Nanobody recognition of a sigma-70 region 4 domain protein

A helical surface crowded with charges poses a problem of exchange. Its polar groups are already well served by water, and a binder must replace the hydrogen bonds it displaces while fitting the nonpolar side chains between them. The site considered here, on an RNA polymerase sigma-70 region 4 domain-containing protein, was such a surface. All structures and outcomes below were computational predictions, untested by experiment.

Target sequence: MMAREELQAVRHTEQRMRALEIQLDAINRDLHSEAIQICESGDAMPRISKHLQECREELNREWDELIDSRNKIKHVISQIADGQYRDVLNLRYINALPWEQIAVELGYSWRQVHRLHKRAIAEFEKMA

Starting nanobody: QVQLVESGGGLVQAGGSLRLSCAASGFISGIYRTGWYRQAPGKQRELVAAIFSGGFTFYADFVEGRFTISRGNAKNTVYLQMNSLSVEDTAVYYCATTVRRPGGDFDRYWGQGTQVTVSS

Predicted complex (target, then binder):
Amino acid sequence: MMAREELQAVRHTEQRMRALEIQLDAINRDLHSEAIQICESGDAMPRISKHLQECREELNREWDELIDSRNKIKHVISQIADGQYRDVLNLRYINALPWEQIAVELGYSWRQVHRLHKRAIAEFEKMA
Amino acid sequence: QVQLVESGGGLVQAGGSLRLSCAASGFISGIYRTGWYRQAPGKQRELVAAIFSGGFTFYADFVEGRFTISRGNAKNTVYLQMNSLSVEDTAVYYCATTVRRPGGDFDRYWGQGTQVTVSS
């Protein structure tokens, strides 16, 4: 994955983690319901339960990968020497702020923020 | 600065039990998920069990009902009760806690690991 694509994905970490939680909750409810049905009917249980368990394992693995990827990005940003580059990247990608709010936070015009961001991305890509 | 400290590892005969503990050395707020992981020599680290802040738990398939993850009363400590241990469970066991911070960010803290060795 290109470094720029990794930065964009990090912006959505919280949204993706919430989605994974919803999916895990749903799988757990399905496993509970399936266990009750199988106890009552005597039907073959292992195929459906095994599929749901495998899905749950993959979702938990994806959860860990999201956090690991995010921490890697935070580490690279922290190594950038210029504090303004670090600030704009953290505000944009880690705190996931819209550009308008970043401009307010930094006290810059919209054009200044985008110029700073372009330079910060170039520095990030050298280090990634 | 928060550190996670694992304890309770050691040498045990097959069929035996161990209880691992994961305690924070400082104050943690916003705990979202704590997981136990293991890594055997030459293998990749793998998730063993996890507990979310709401109490929901997860166990890897290889656990096969032998392990139980739980939180202590103070919520700063997470346990892994391991029963019916076999040689295949030999590994370094790590805990990791993910916290949700103000502003929607996440941090993850790792322990240094505790060795579990199961002899035949």

Residues were numbered sequentially along each chain, without an antibody numbering scheme, and CDR1 to CDR3 denote the binder's three variable loops. Each candidate made two substitutions in the current lead, initially the starting nanobody, and was compared with that lead. Every outcome therefore belonged to a pair of changes.

Candidate 1. The substitutions G104->F and R108->K both lay in CDR3. G104 had grazed target E14 and R70, while R108 had formed salt bridges with target D64 and D68 and rested against I67. With this pair adopted, the binder was predicted to bind more loosely, and the lead was kept. No reliable pose emerged. Lysine preserved the charge but may have lacked arginine's ability to span two carboxylates, and phenylalanine may have restricted the loop.

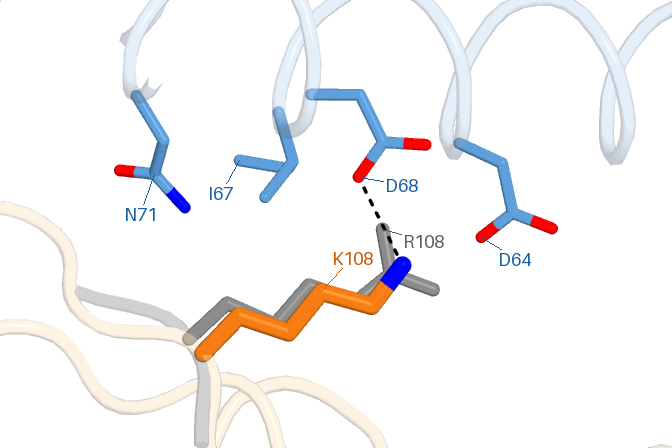
Binder R108->K beside target D64, I67, D68 and N71, with the old side chain gray, the new one orange and target residues blue. Throughout, dashed lines are the polar contacts of just the one model drawn; only those that persist from model to model count as bonds in the text.

Candidate 2. R33->M in CDR1 accompanied F106->D in CDR3. R33 had hydrogen-bonded to target N60, leaned on W63 and paired with D64. F106 had nestled among target E14, M17, I67 and R70, its backbone bonding to K74. Predicted recognition was far poorer than in the current lead. The binder could not be placed with confidence, plausibly because a salt bridge was removed and a carboxylate faced a partly nonpolar patch.

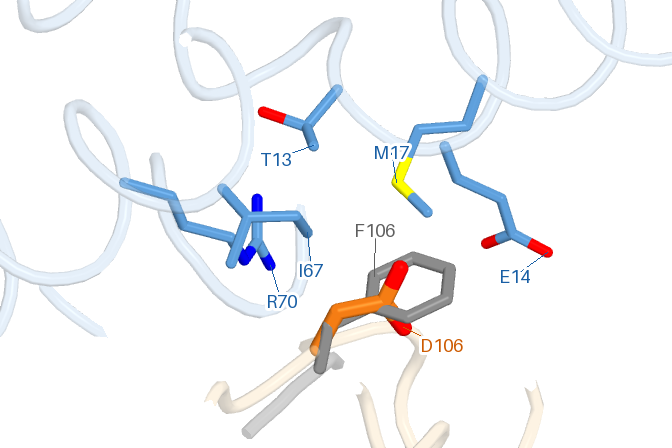
Binder F106->D, overlaid on the earlier pose, among target E14, M17, I67 and R70.

Candidate 3. F56->R in CDR2 was combined with F106->G. The F56 ring had covered target L24 and N28, and the F106 ring the patch around target M17 and I67. Owing to these substitutions, the modelled interaction was severely undermined. No dependable arrangement was found, but removing both rings probably sacrificed much buried surface, and glycine offered no side chain in return.

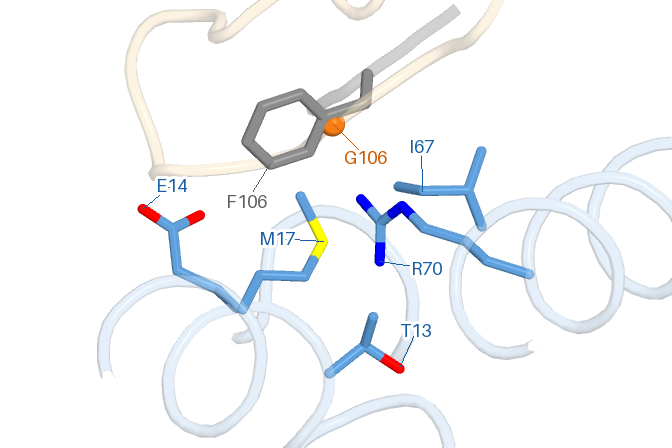
Binder F106->G near target E14, M17, I67 and R70.

Candidate 4. F106->L and R108->N replaced the ring beside target M17 and I67 and the arginine bridging target D64 and D68. With both present, the binder's hold was expected to loosen. The new contacts remained uncertain. Leucine kept nonpolar character without the ring's broad face, while the short, neutral asparagine could form no salt bridge, and either shortfall might have mattered.

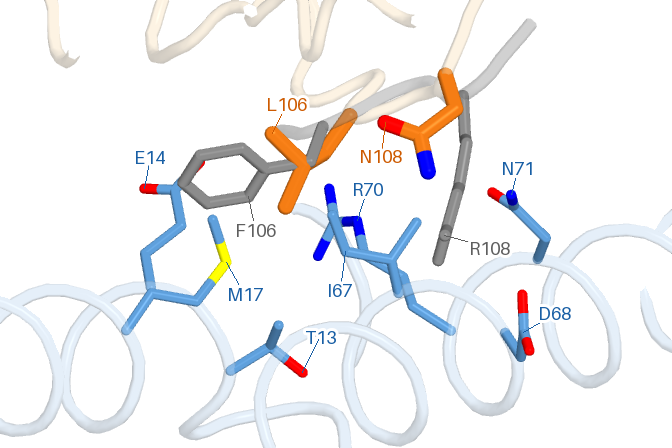
Binder F106->L and R108->N with target M17, I67, D68 and R70.

Candidate 5. Y32->D in CDR1 was paired with R108->H. Y32 had lain against target M17, E21 and W63, hydrogen-bonding to E21, and R108 had engaged target D64, I67 and D68. The variant showed greatly reduced binding in the prediction and gave no trustworthy pose. Aspartate may have been repelled by target E21, and a mostly neutral histidine was probably a poor partner for the target's aspartates.

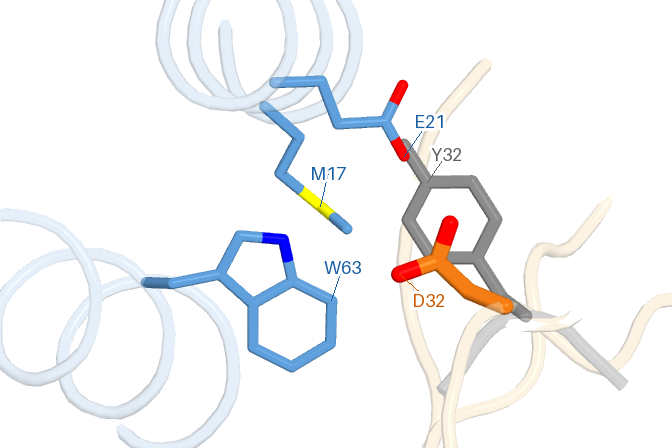
Binder Y32->D, overlaid on the earlier pose, beside target M17, E21 and W63.

Candidate 6. T98->M and F106->Y enlarged two CDR3 residues. T98 had touched target W63 and I67, and F106 had shared I67 as part of its own patch. Once these were adopted, the binder was predicted to bind much more loosely. Its position was unresolved. Methionine may have been too long for the space, or the tyrosine hydroxyl may have been buried without a partner.

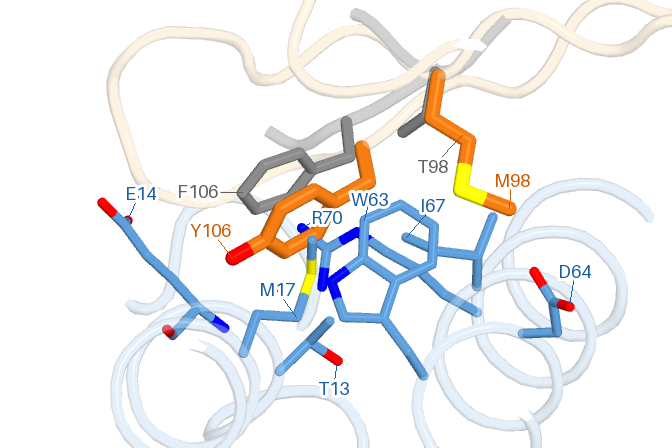
Binder T98->M and F106->Y, overlaid on the earlier pose, with target M17, W63, I67 and R70.

Candidate 7. F56->S removed the ring over target L24 and N28, and T98->V altered the residue against target W63 and I67. Predicted recognition improved over the current lead, and both substitutions were carried forward. S56 hydrogen-bonded to target D25, while V98 kept threonine's contacts. Valine has nearly the same shape, with a methyl in place of the hydroxyl, and probably suited those nonpolar neighbours, although the serine bond could equally have supplied the gain.

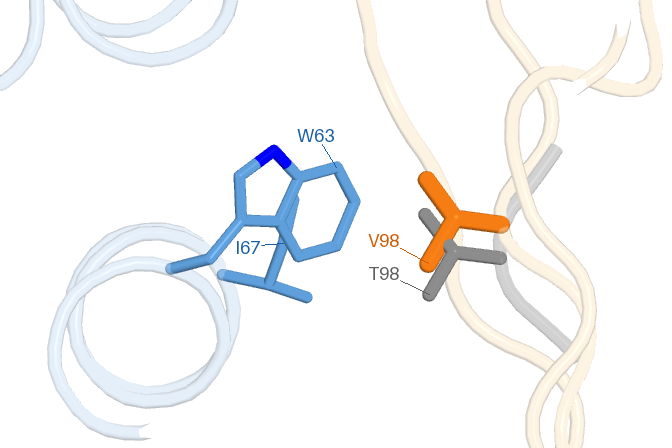
Binder T98->V against target W63 and I67.

Candidate 8. R33->Y and R108->F exchanged arginines for aromatic residues. Both arginines had paired with target D64, with R33 also reaching N60 and W63, and R108 reaching I67 and D68. As a result of the exchange, the computed interaction was badly undermined. No pose could be assigned securely. Rings might have preserved some packing, but they offered no countercharge to this acidic stretch.

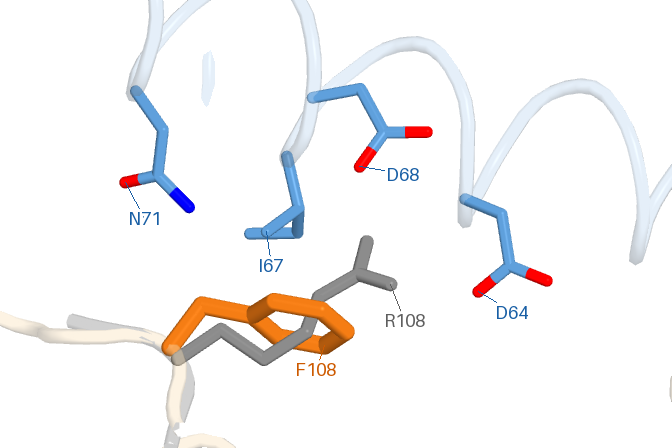
Binder R108->F, overlaid on the earlier pose, near target D64, I67 and D68.

Candidate 9. R33->V shortened the side chain serving target N60, W63 and D64, and G104->W replaced a glycine whose backbone now bonded to target R70. With both in place, the hold was expected to loosen greatly. The complex was poorly defined. Valine could not reproduce arginine's polar contacts, and tryptophan may have crowded the loop or changed its turn.

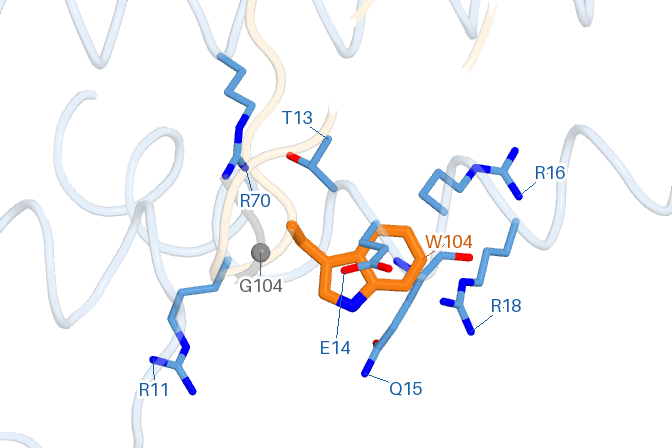
Binder G104->W, overlaid on the earlier pose, near target T13, E14, R18 and R70.

Candidate 10. F52->Y and Y59->W both fell in CDR2. In the current lead, F52 had rested on target E21, L24 and W63, while Y59 had only brushed target R56 and E57. The variant showed improved predicted binding and became the current lead. Y52 retained the packing and added a hydrogen bond to target N60, and W59 lay against target R56 with its backbone bonded to Q53. Elsewhere, binder Y32 gained target E14 and binder F106 gained T13, while binder D61 and G104 lost contacts. The added hydroxyl offered a plausible explanation, though its effect was not isolated.

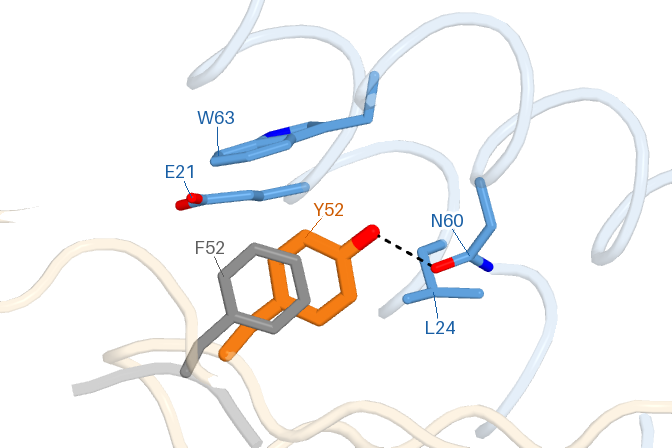
Binder F52->Y among target E21, L24, N60 and W63.

Candidate 11. Y52->T removed the ring serving target E21, L24, N60 and W63, and D105->Q neutralized a CDR3 residue salt-bridged to target R70 and K74. Once the pair was adopted, modelled binding became far looser. No credible pose resulted. Threonine was probably too small to replace the ring, and glutamine could not balance the target's basic patch.

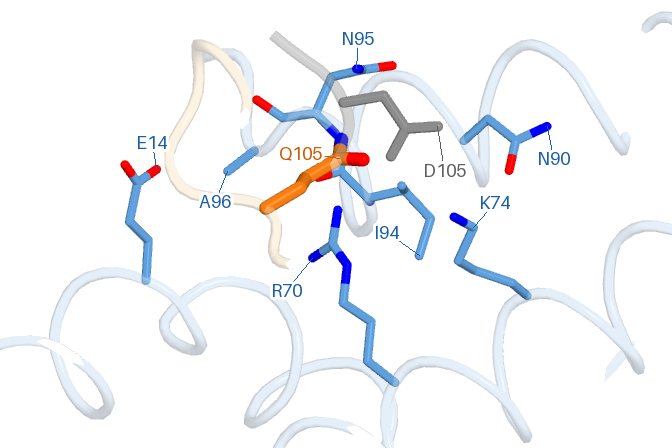
Binder D105->Q, overlaid on the earlier pose, near target R70, K74, I94 and N95.

Candidate 12. Y52->K came with R100->Y in CDR3. Y52 had sat against target E21, L24 and W63, and R100 had formed a salt bridge with target E14. Computed recognition fell far below that of the current lead. The contacts could not be established, but a flexible lysine seemed a poor substitute for a flat ring, and tyrosine at position 100 could not maintain the ion pair.

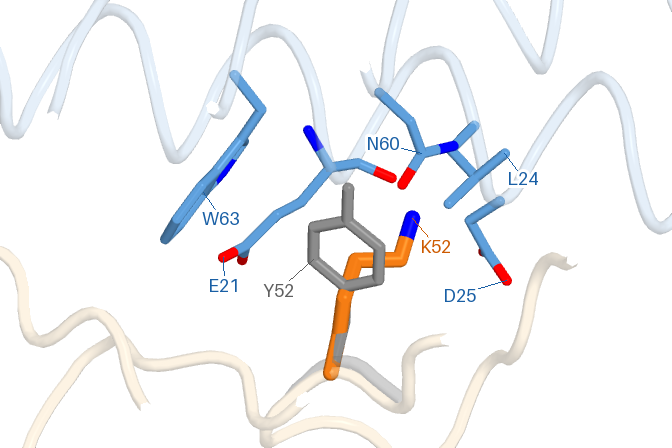
Binder Y52->K, overlaid on the earlier pose, with target E21, L24, N60 and W63.

Candidate 13. A50->R lengthened a CDR2 residue that had scarcely reached target N60, and V98->I added a carbon beside target W63 and I67. Because of these changes, the predicted interaction was strongly undermined. R50 met target N60 and formed a salt bridge with D64, yet I98 touched only I67. Binder R33 also lost target W63, and binder Y32 lost E14. The added bulk may have displaced neighbours at a cost that the new salt bridge did not repay.

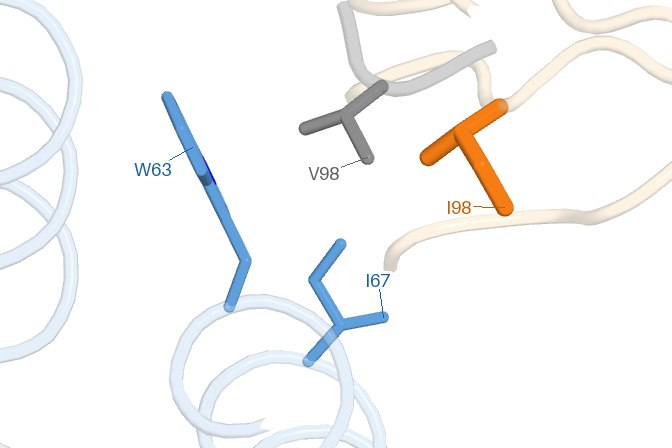
Binder V98->I beside target W63 and I67.

Candidate 14. Y52->R and V98->F changed two residues that had both contacted target W63, the former also meeting L24 and the latter I67. Provided both were present, the hold was predicted to slacken sharply. No convincing placement emerged. Arginine may have fitted the ring's site badly despite the nearby target E21, and phenylalanine may have overfilled valine's space.

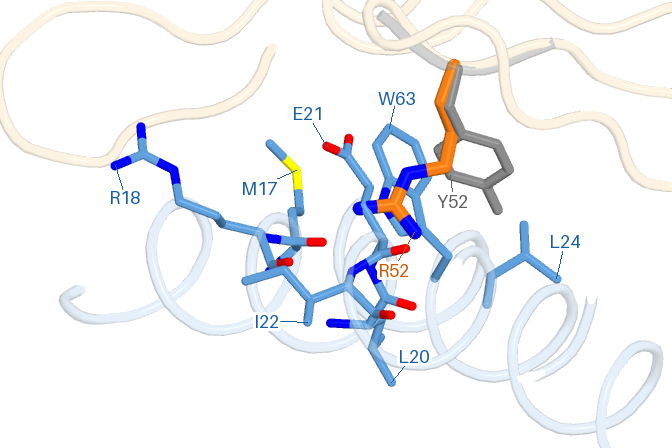
Binder Y52->R, overlaid on the earlier pose, near target M17, E21, L24 and W63.

Candidate 15. Y32->N was combined with R108->G. Y32 had by now hydrogen-bonded to target E14 and lain against E14, M17 and W63, while R108 still engaged target D64, I67 and D68. The variant showed much weaker predicted binding. N32 merely skimmed target W63, and G108 made no lasting contact. Binder G104 regained its bond to target R70, but framework residues Y37 and L47 lost target D64 and N60, respectively, suggesting that the disturbance spread beyond the shortened side chains.

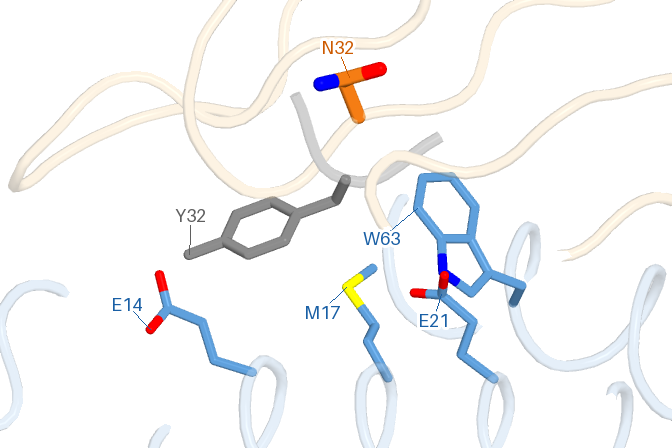
Binder Y32->N with target E14, M17, E21 and W63.

Candidate 16. Y32->K and Y52->T replaced the tyrosines that had shared target W63 and bonded to E14 and N60, respectively. With these adopted, the binder was computed to bind far more loosely. K32 hardly reached target E21, and T52 retained only E21. Binder W59 lost its bond to target Q53, although binder R100 settled against E14. Withdrawing both rings from the target's tryptophan was the likely cost.

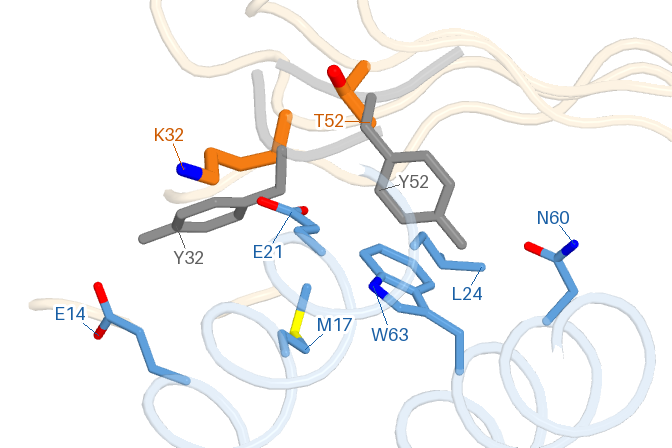
Binder Y32->K and Y52->T among target E14, M17, E21, L24, N60 and W63.

Candidate 17. S29->F changed a CDR1 residue with no persistent target contact, and W59->Y changed one that had leaned on target R56 and bonded through its backbone to Q53. Predicted recognition was better than in the current lead, and both substitutions were kept. F29 still made no steady contact, while Y59 preserved the backbone bond without the packing. The contacts did not explain the gain.

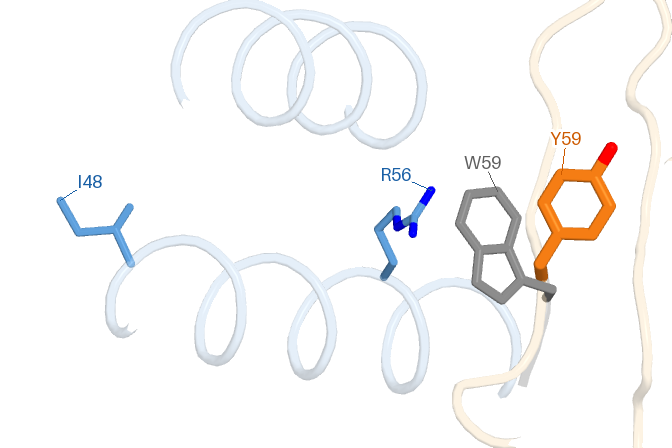
Binder W59->Y with target I48 and R56.

Candidate 18. Y52->L and V98->I placed aliphatic side chains where Y52 had met target E21, L24, N60 and W63, and V98 had met target W63 and I67. Due to this pair, the modelled interaction was greatly undermined. L52 kept target E21 and W63 but lost L24 and the N60 bond, whereas I98 kept valine's partners. Backbone bonds from binder Y59 and D61 also disappeared. Nonpolar character alone was apparently insufficient, with shape or hydrogen bonding also at stake.

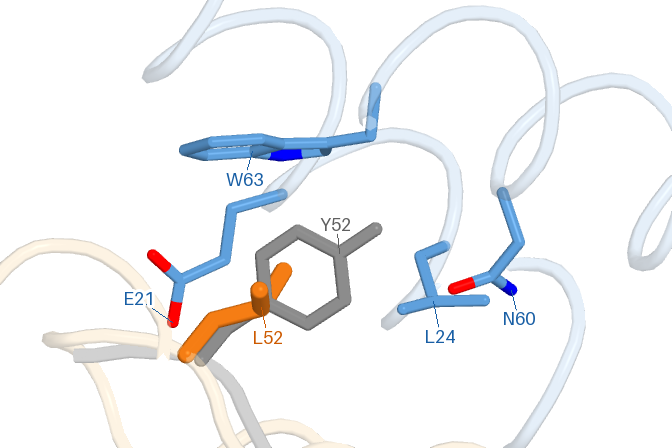
Binder Y52->L beside target E21, L24, N60 and W63.

The best design overall was candidate 17, which differed from the start by S29->F, F52->Y, F56->S and T98->V. It was predicted to bind far better than the starting nanobody, and its interface was modelled with moderate confidence.

Final sequence: QVQLVESGGGLVQAGGSLRLSCAASGFIFGIYRTGWYRQAPGKQRELVAAIYSGGSTFYADFVEGRFTISRGNAKNTVYLQMNSLSVEDTAVYYCATVVRRPGGDFDRYWGQGTQVTVSS

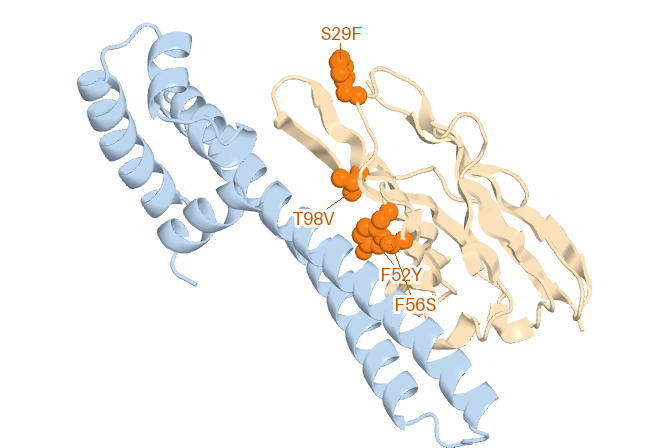
The final complex, with the target pale blue, the binder pale orange and side chains that differ from the start as orange spheres.

Within the limits of paired substitutions, the predictions favored aromatic cover for the target's nonpolar residues. Tyrosines at binder positions 32 and 52 shared target W63 while hydrogen-bonding to E14 and N60, and phenylalanine at 106 covered target M17 and I67. A compact valine at 98 suited target W63 and I67, and a small polar serine at 56 suited target D25. Around these contacts, the preferred binder matched charges locally, with R33 and R108 facing the acidic stretch at target D64 and D68, and D105 and D107 facing the basic patch at target R70 and K74.

The predictions disfavored pairs that removed those rings or arginines or neutralized binder D105, as well as pairs that added bulk at binder positions 50, 98 or 104. Even conservative replacements at 106 and 108 appeared only in poorer candidates. They favored a binder whose polar bonds were added with its close fit around target W63 and I67 preserved.